# Substitutions in a minibinder against RecO

The target is the DNA repair protein RecO from the Parcubacteria group.

Target sequence: MHFTDAIVLSRIDVGEADAVFSLYTKEYGKVRARAQGVKKENAKLRGHLETLALSHIGFVATKNGERLIYAEASATWPCIRADFERLRAAMYFVSLVDSATFAGEPDPDVWSHLQRAFAALEEQGFEKESFKAFEEGLVRHLGYGGAGDISILGLSIARPV

Starting binder: SKIMVFVSLIMLNKFFKYFEKNKDKLKDDEAIDDFDEFLEELEEEAEEEVKEKMKEEGDEDDEELLEEMLENVKGKASLNKDVFLDQYERYRQQ

Co-folded model of the target and the binder:
């Protein structure tokens, strides 16, 4: 059984009651895990796996992949969710990390960088410099080759002119 | 991967452009259906962009990579829908 803090990246519904979550985790890198019955009214995990939320999770390896068995939300980022500019920035940061990292490859520096970025957005708000600062930190943690492969094109599209 | 970074940012930018353009309509009863139509179109466009970029990279015959990238597109669309529904709920309570 594995426990870690995680940010919920996305959810794909499966059947009537299940969902597969993509999670960026502190201890295990990116993990995809199926939550059985999570859409049922009395499900234990319901409400603890909101997209973008910071949650403490538990999962087990099975023959059919990882199964999510525990979740407790620790931050839902209400100021980010209430402010269009903060929300846009948070989704941008998550999209960069998700697209630039490999499954099963934990990176404490990238994890901490993302957590500090979310905390700053929540507590201090969005500033134009927030995009560039996050990008520079991420590039530094991913190394030179990662920086060239992330494509500045995508980053330039998102920045104000 | 480089392709998914590019496609994900296109999807994100188009999503927020749609949201800015339509924020005054989020209280309408049809807002969810209208967004679902937009999202279906966005998802289809993103899938075609994945295929085009894979062709440019010489990967057009890699069926496992294609399936993985299309699943990632679906996940990104799901993220956009979750965010939209959260904002829709907030706007209806005002």
């Amino acid at each position: 059984m594995h426990f870690t803090d995680a940010i919920v990246l996305s959810r794909i519904d499966v059947g009537e009651a299940d969902a597969v979550f993509s999670l960026y985790t502190k201890e295990y890198g990116k993990v995809r895990a199926r939550a059985q019955g999570v859409k049922k009214e009395n499900a234990k995990l319901r409400g603890h796996l909101e997209t973008l939320a910071l949650s403490h999770i538990g999962f087990v390896a099975t023959k059919n992949g990882e199964r999510l068995i525990y979740a407790e939300a620790s931050a839902t980022w209400p100021c980010i969710r209430a402010d269009f500019e903060r929300l846009r920035a948070a989704m941008y940061f998550v999209s960069l990390v998700d697209s630039a990292t490999f499954a099963g490859e934990p990176d404490p520096d990238v994890w901490s960088h993302l957590q500090r970025a979310f905390a700053a957005l929540e507590e201090q708000g969005f500033e134009k410099e927030s995009f560039k600062a996050f990008e520079e930190g991420l590039v530094r943690h991913l190394g030179y080759g990662g920086a060239g492969d992330i494509s500045i094109l995508g980053l330039s599209i998102a920045r104000p002119v | 991967s480089k392709i998914m970074v590019f496609v994900s940012l296109i999807m994100l930018n188009k999503f927020f452009k749609y949201f800015e353009k339509n924020k005054d309509k989020l209280k309408d009863d049809e807002a969810i259906d209208d967004f679902d139509e937009f999202l279906e179109e966005l998802e289809e466009e993103a899938e075609e962009e994945v295929k085009e970029k894979m062709k440019e990279e010489g990967d057009e015959d890699d069926e496992e990579l294609l399936e993985e990238m299309l699943e990632n597109v679906k996940g990104k669309a799901s993220l956009n829908k979750d965010v939209f529904l959260d904002q829709y709920e907030r706007y209806r309570q005002q």

All structures and effects on binding described here are computed predictions, not laboratory measurements.

## 1. F19V+D82H+V83M

In the starting binder, our first reference, Phe19 rests on target Phe84, Asp82 forms a salt bridge with target Arg11 and a hydrogen bond with Thr51, and Val83 touches target Leu87 and Met91. How do these substitutions affect predicted binding?

Very negatively. Val19 and His82 hold no steady contact, and Met83 shifts to target Thr51. Losing aromatic packing and a charge pair probably hurts, though their shares cannot be separated.

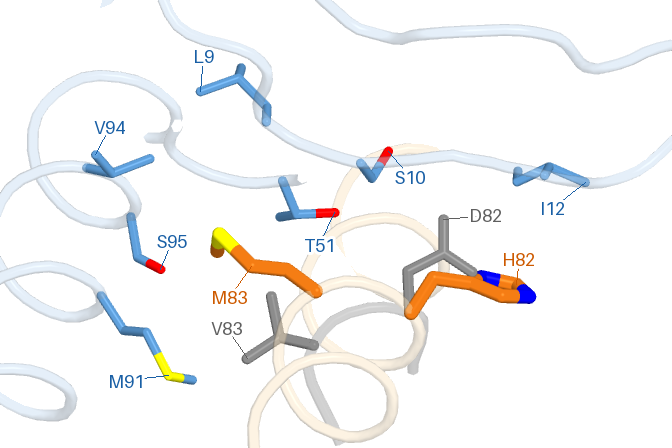
V83M and D82H near target Thr51 and Met91, with the old binder overlaid on the new pose, old side chains gray, new ones orange and target residues blue. Each close-up shows one of several predicted models, with close polar atoms joined by dashes; the description keeps to bonds found in a majority of the models.

## 2. L9F+F15W+K76R

Binder Leu9 lies against target Tyr92, Leu96 and Gly154, Phe15 touches target Met91, and Lys76 pairs with target Asp98. Is this variant expected to bind worse?

Yes, far worse. Phe9 trades target Gly154 for Ser95, Trp15 has no stable partner, and Arg76 keeps the salt bridge while hydrogen-bonding to target Ser95. The bulkier residues on helix 1 may fit poorly.

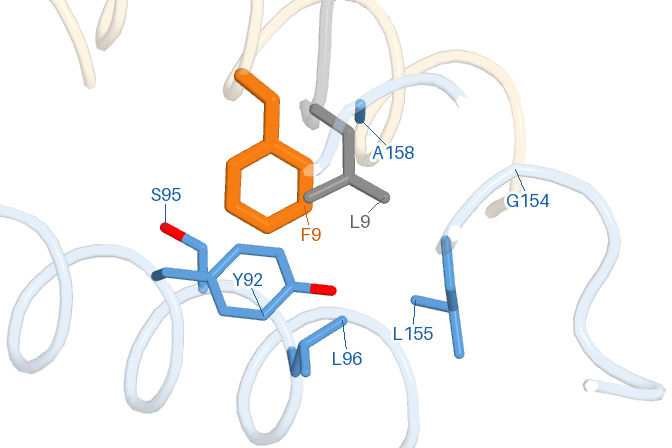
L9F among target Tyr92, Ser95 and Leu96.

## 3. E71D+Q87E

Binder Glu71 pairs with target Arg32, while Gln87 hydrogen-bonds to the backbone of target Arg81 and touches Leu87. Can I order this variant without worrying about losing binding?

No, predicted binding drops sharply. Asp71 only grazes target Ile12, and Glu87 target Arg81. Aspartate may be too short for the salt bridge, and glutamate lacks the amide that probably donates the hydrogen bond.

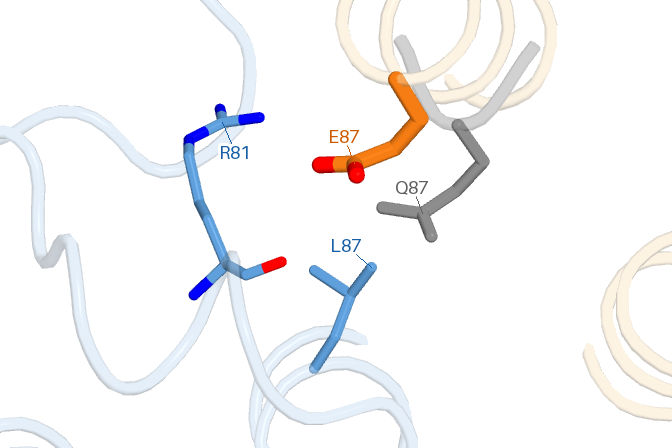
Q87E beside target Arg81 and Leu87.

## 4. F19Y+K76R+N80M

Binder Phe19 sits on target Phe84, Lys76 pairs with target Asp98, and Asn80 brushes target Met91. How is modelled binding affected?

Positively, and this becomes the reference. Tyr19 keeps the ring contact, Met80 remains marginal, and Arg76 adds packing against target Asp98 to its salt bridge. The broad guanidinium group may help, but it is not tested alone and does not rescue variant 2.

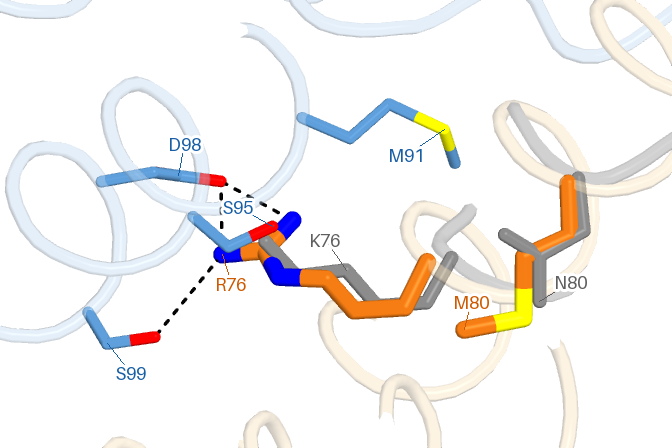
K76R and N80M near target Met91, Ser95 and Asp98.

## 5. M4K+E20D

Binder Met4 skims target Ser99, and Glu20 pairs with target Arg88 while close to the negative Glu85. Is this variant predicted to bind worse?

No, better, and both substitutions join the reference. Lys4 settles against target Ser99 despite the nearby positive Lys30. The shorter Asp20 keeps the salt bridge without crowding target Glu85, plausibly easing repulsion.

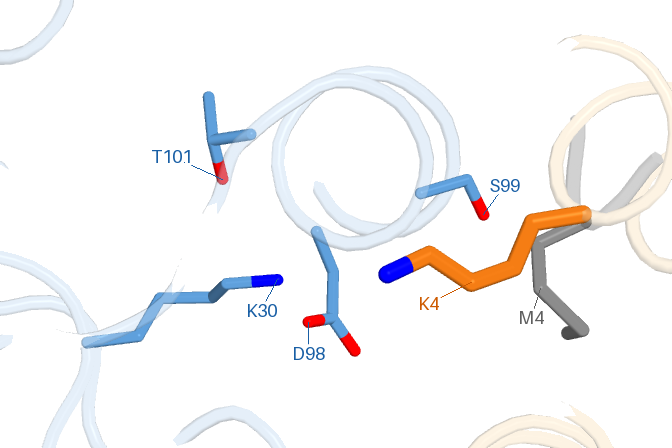
M4K near target Lys30 and Ser99.

## 6. V5I

Val5, on binder helix 1, touches target Ser99, Ala100 and Leu155. Can I order V5I without sacrificing binding?

Yes, predicted binding holds steady, though the reference keeps valine. Ile5 retains the first two contacts, so its extra carbon seems to add little.

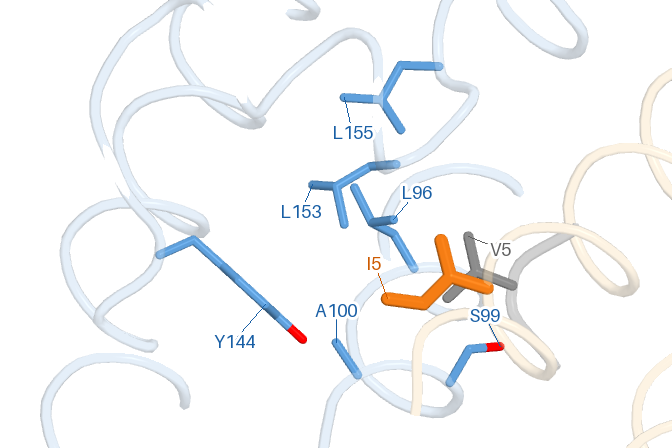
V5I beside target Ser99, Ala100 and Leu155.

## 7. F6Y+Q87F

Binder Phe6 contacts target Leu155, and Gln87 bonds to the backbone of target Arg81 while touching Phe84 and Leu87. What happens to predicted binding?

It weakens. Tyr6 has no lasting contact, while Phe87 spreads across target residues 81 to 84 and Leu87. That wider packing may not repay the lost hydrogen bond and the lost contact at position 6.

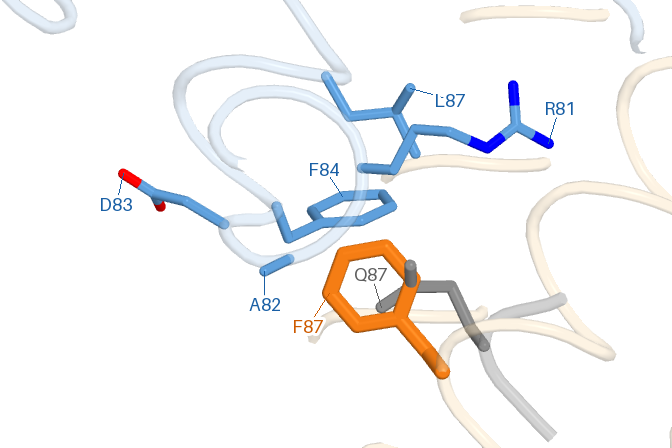
Q87F against target Arg81, Ala82, Asp83, Phe84 and Leu87.

## 8. K17L

Lys17, on binder helix 1, makes no consistent contact with the target. Is K17L expected to bind worse?

No, about equally, and the reference stands. Leu17 finds no partner either, suggesting that this position lies outside the working interface.

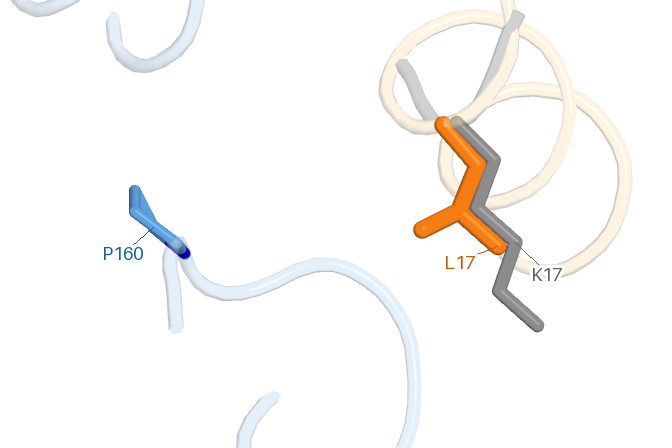
K17L with target Pro160.

## 9. K4M+L9K+S78H

Binder Lys4 touches target Ser99, Leu9 nestles against target Tyr92, Leu96 and Leu155, and Ser78 hydrogen-bonds to the backbone of target Arg11. Can I order this variant and expect to keep binding?

No, binding is predicted to drop. Met4 hardly reaches target Ser99, Lys9 moves to target Ile157, and His78 exchanges the hydrogen bond for contact with target Ile12. A charge at position 9 probably suits that hydrophobic patch poorly, though the other substitutions may contribute.

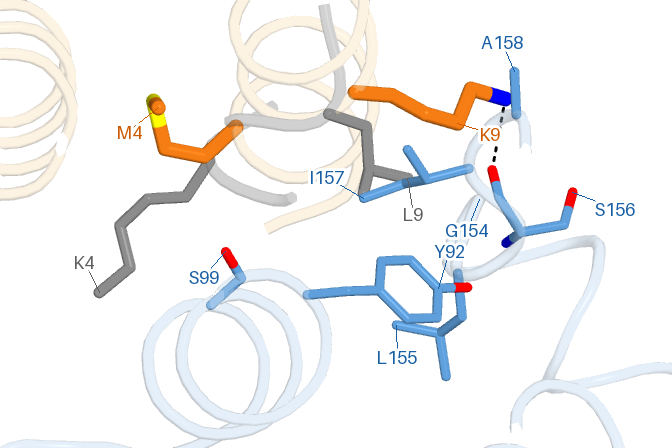
L9K and K4M near target Tyr92, Ser99 and Ile157.

## 10. V5R+F16Q+E71P

Binder Val5 touches target Ser99, Ala100 and Leu155, Phe16 lies on target Phe84, Arg88 and Met91, and Glu71 pairs with target Arg32. How is predicted binding affected?

Very negatively. The binder can no longer be placed reliably, so its contacts cannot be read. Two hydrophobic side chains turning polar, and a proline that may distort helix 3, are plausible causes.

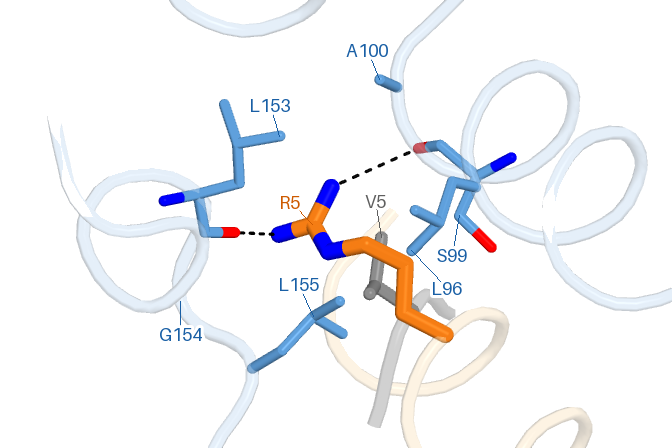
V5R with target Leu96, Ser99, Ala100 and Leu155.

## 11. L79N

Leu79, on binder helix 3, leans on target Leu52 and Met91. Is L79N predicted to bind worse?

No, about equally, and leucine stays. Asn79 hydrogen-bonds to the backbone of target Leu9 and touches target Ser10 and Thr51, which may offset the lost hydrophobic packing.

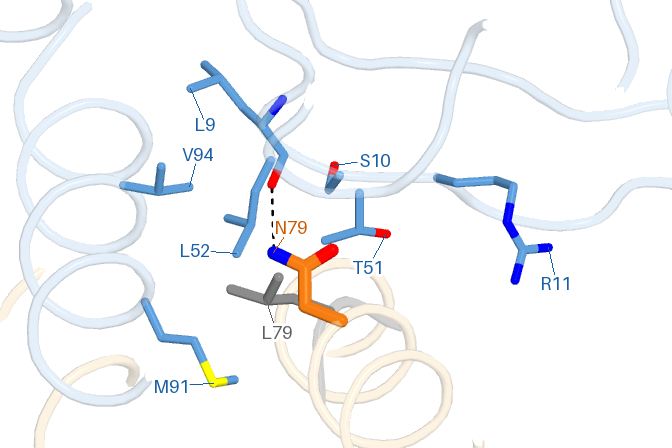
L79N among target Leu9, Ser10, Thr51, Leu52 and Met91.

## 12. F16M

Binder Phe16 spans target Phe84, Arg88 and Met91. Can I order F16M without risking binding?

No, modelled binding falls steeply. Met16 touches the same residues, so its partners alone do not explain the drop. A rigid, flat ring may seat the binder better than a flexible chain, consistent with losses elsewhere, such as the hydrogen bond from binder Arg76 to target Ser95.

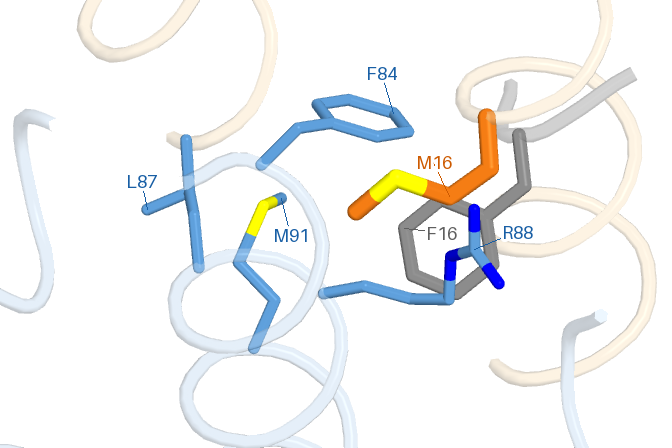
F16M against target Phe84, Arg88 and Met91.

## 13. K74R

Binder Lys74 only just reaches target Ile12. What does K74R do to predicted binding?

Very little, and the reference is unchanged. Arg74 has no steady partner, so neither side chain appears to contribute much.

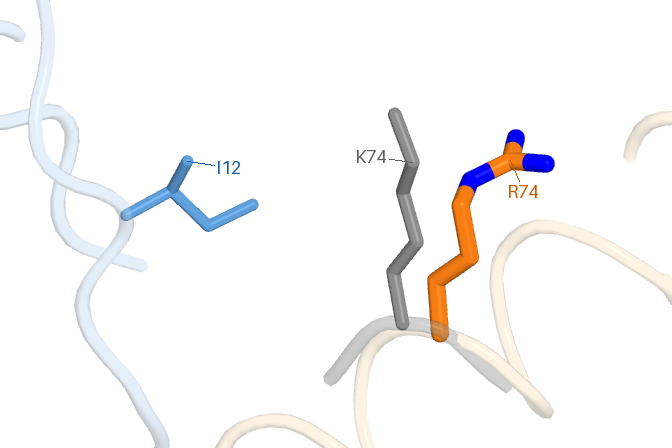
K74R near target Ile12.

## 14. E71V

Binder Glu71 forms a salt bridge with target Arg32. Is E71V expected to bind worse?

No, about equally, and glutamate stays. Val71 rests on target Ile12 instead. The salt bridge seems replaceable, which hints that Q87E matters more in variant 3, although Asp71 there gains no comparable packing.

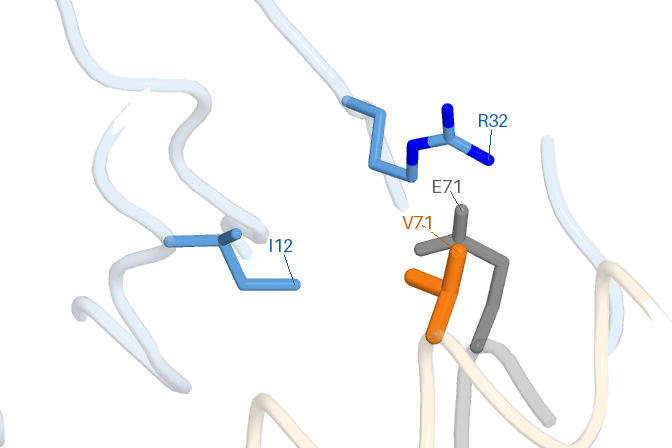
E71V beside target Ile12 and Arg32.

## 15. G75A

Gly75, within binder helix 3, faintly contacts target Ser10. Can I order G75A without worrying about binding?

Yes, binding is predicted to improve, and this becomes the reference. Ala75 lightly touches target Ser10, Ile12 and Asp98, while helix 1 gains contacts with target Tyr144, Ile157 and Ala158. The local contacts explain little; alanine may stabilize the helix or fill a small gap.

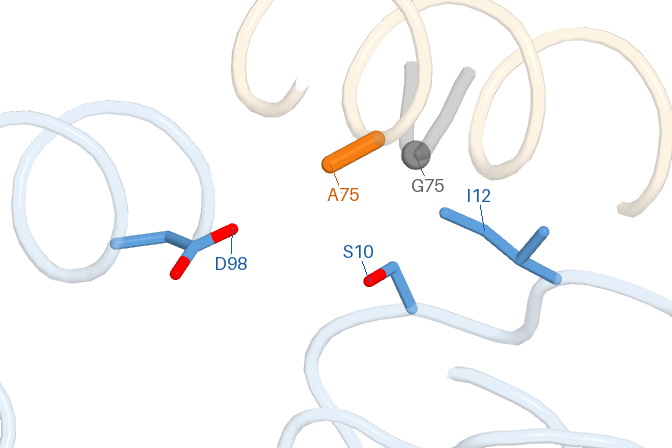
G75A among target Ser10, Ile12 and Asp98.

## 16. S8G+A75V+L79E

Binder Ser8 hydrogen-bonds to target Ser99, Ala75 brushes target Ser10, Ile12 and Asp98, and Leu79 meets target Leu52 and Met91. How does predicted binding respond?

It falls a long way. Gly8 loses the hydrogen bond, and Val75 and Glu79 make only glancing contacts. Since asparagine is tolerated at 79, charge is a likelier problem there than polarity. Glycine and valine may also weaken their helices.

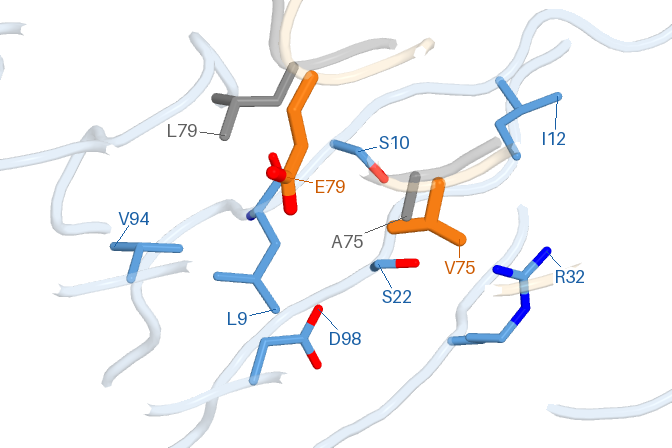
L79E and A75V near target Ser10, Ile12 and Val94.

## 17. V5F+Y19V

Binder Val5 contacts target Ser99, Ala100 and Tyr144, and Tyr19 lies on target Phe84. Is this variant predicted to bind worse?

Yes, much worse. Phe5 reaches target Tyr92, Leu96, Ser99 and Leu155, but binder Ser8, Leu12 and Asn13 lose contacts, as though the ring displaces helix 1. Val19 still touches target Phe84, yet also appears in the poor variant 1, so either substitution could be responsible.

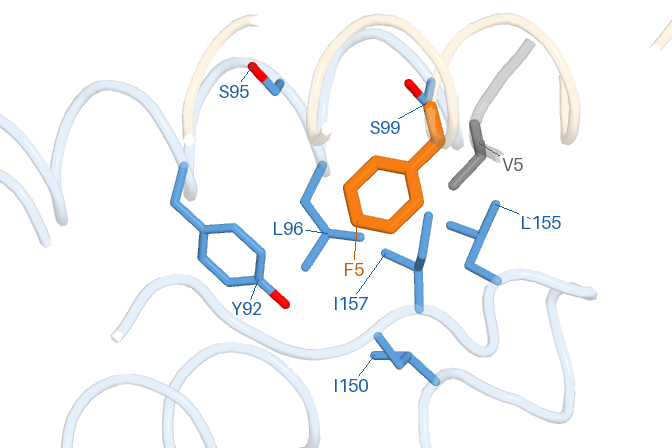
V5F among target Tyr92, Leu96, Ser99 and Leu155.

## What does this target want from a binder?

The best design is variant 15, carrying M4K+F19Y+E20D+G75A+K76R+N80M. It is predicted to bind far better than the start, with a confidently modelled interface.

Final binder: SKIKVFVSLIMLNKFFKYYDKNKDKLKDDEAIDDFDEFLEELEEEAEEEVKEKMKEEGDEDDEELLEEMLENVKARASLMKDVFLDQYERYRQQ

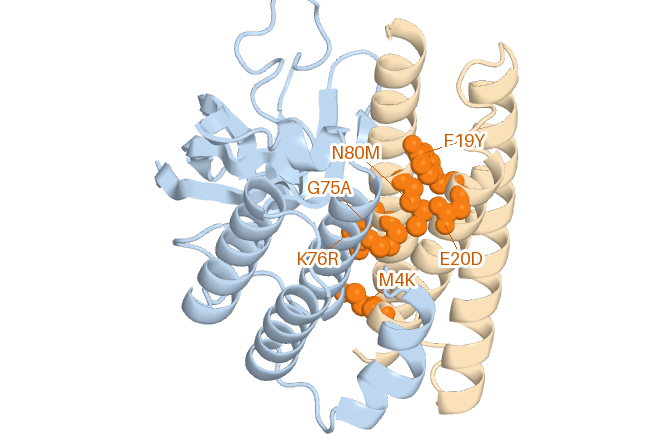
The final complex, with the target pale blue, the binder pale orange and side chains that differ from the start as orange spheres.

On binder helix 1, the predictions favor a hydrophobic face against target Phe84, Met91 and Tyr92. Phe16 has the clearest support, since even methionine substitutes poorly, and position 5 takes valine or isoleucine. Combined substitutions suggest keeping Leu9, Phe15 and an aromatic ring at 19, with Asp20 facing target Arg88.

On helix 3, they favor alanine over glycine at 75. Less directly, they support pairing Arg76 with target Asp98 and Asp82 with target Arg11, and keeping the hydrogen bonds from Ser78 and Gln87 to the target backbone. Binder positions 17, 71, 74 and 79 each tolerate the single substitution tried.

Mostly through combined substitutions, the predictions argue against shrinking the interface's aromatic residues, adding larger rings at 5, 9 or 15, placing charges at 5, 9 or 79, and putting glycine or proline into the contact helices.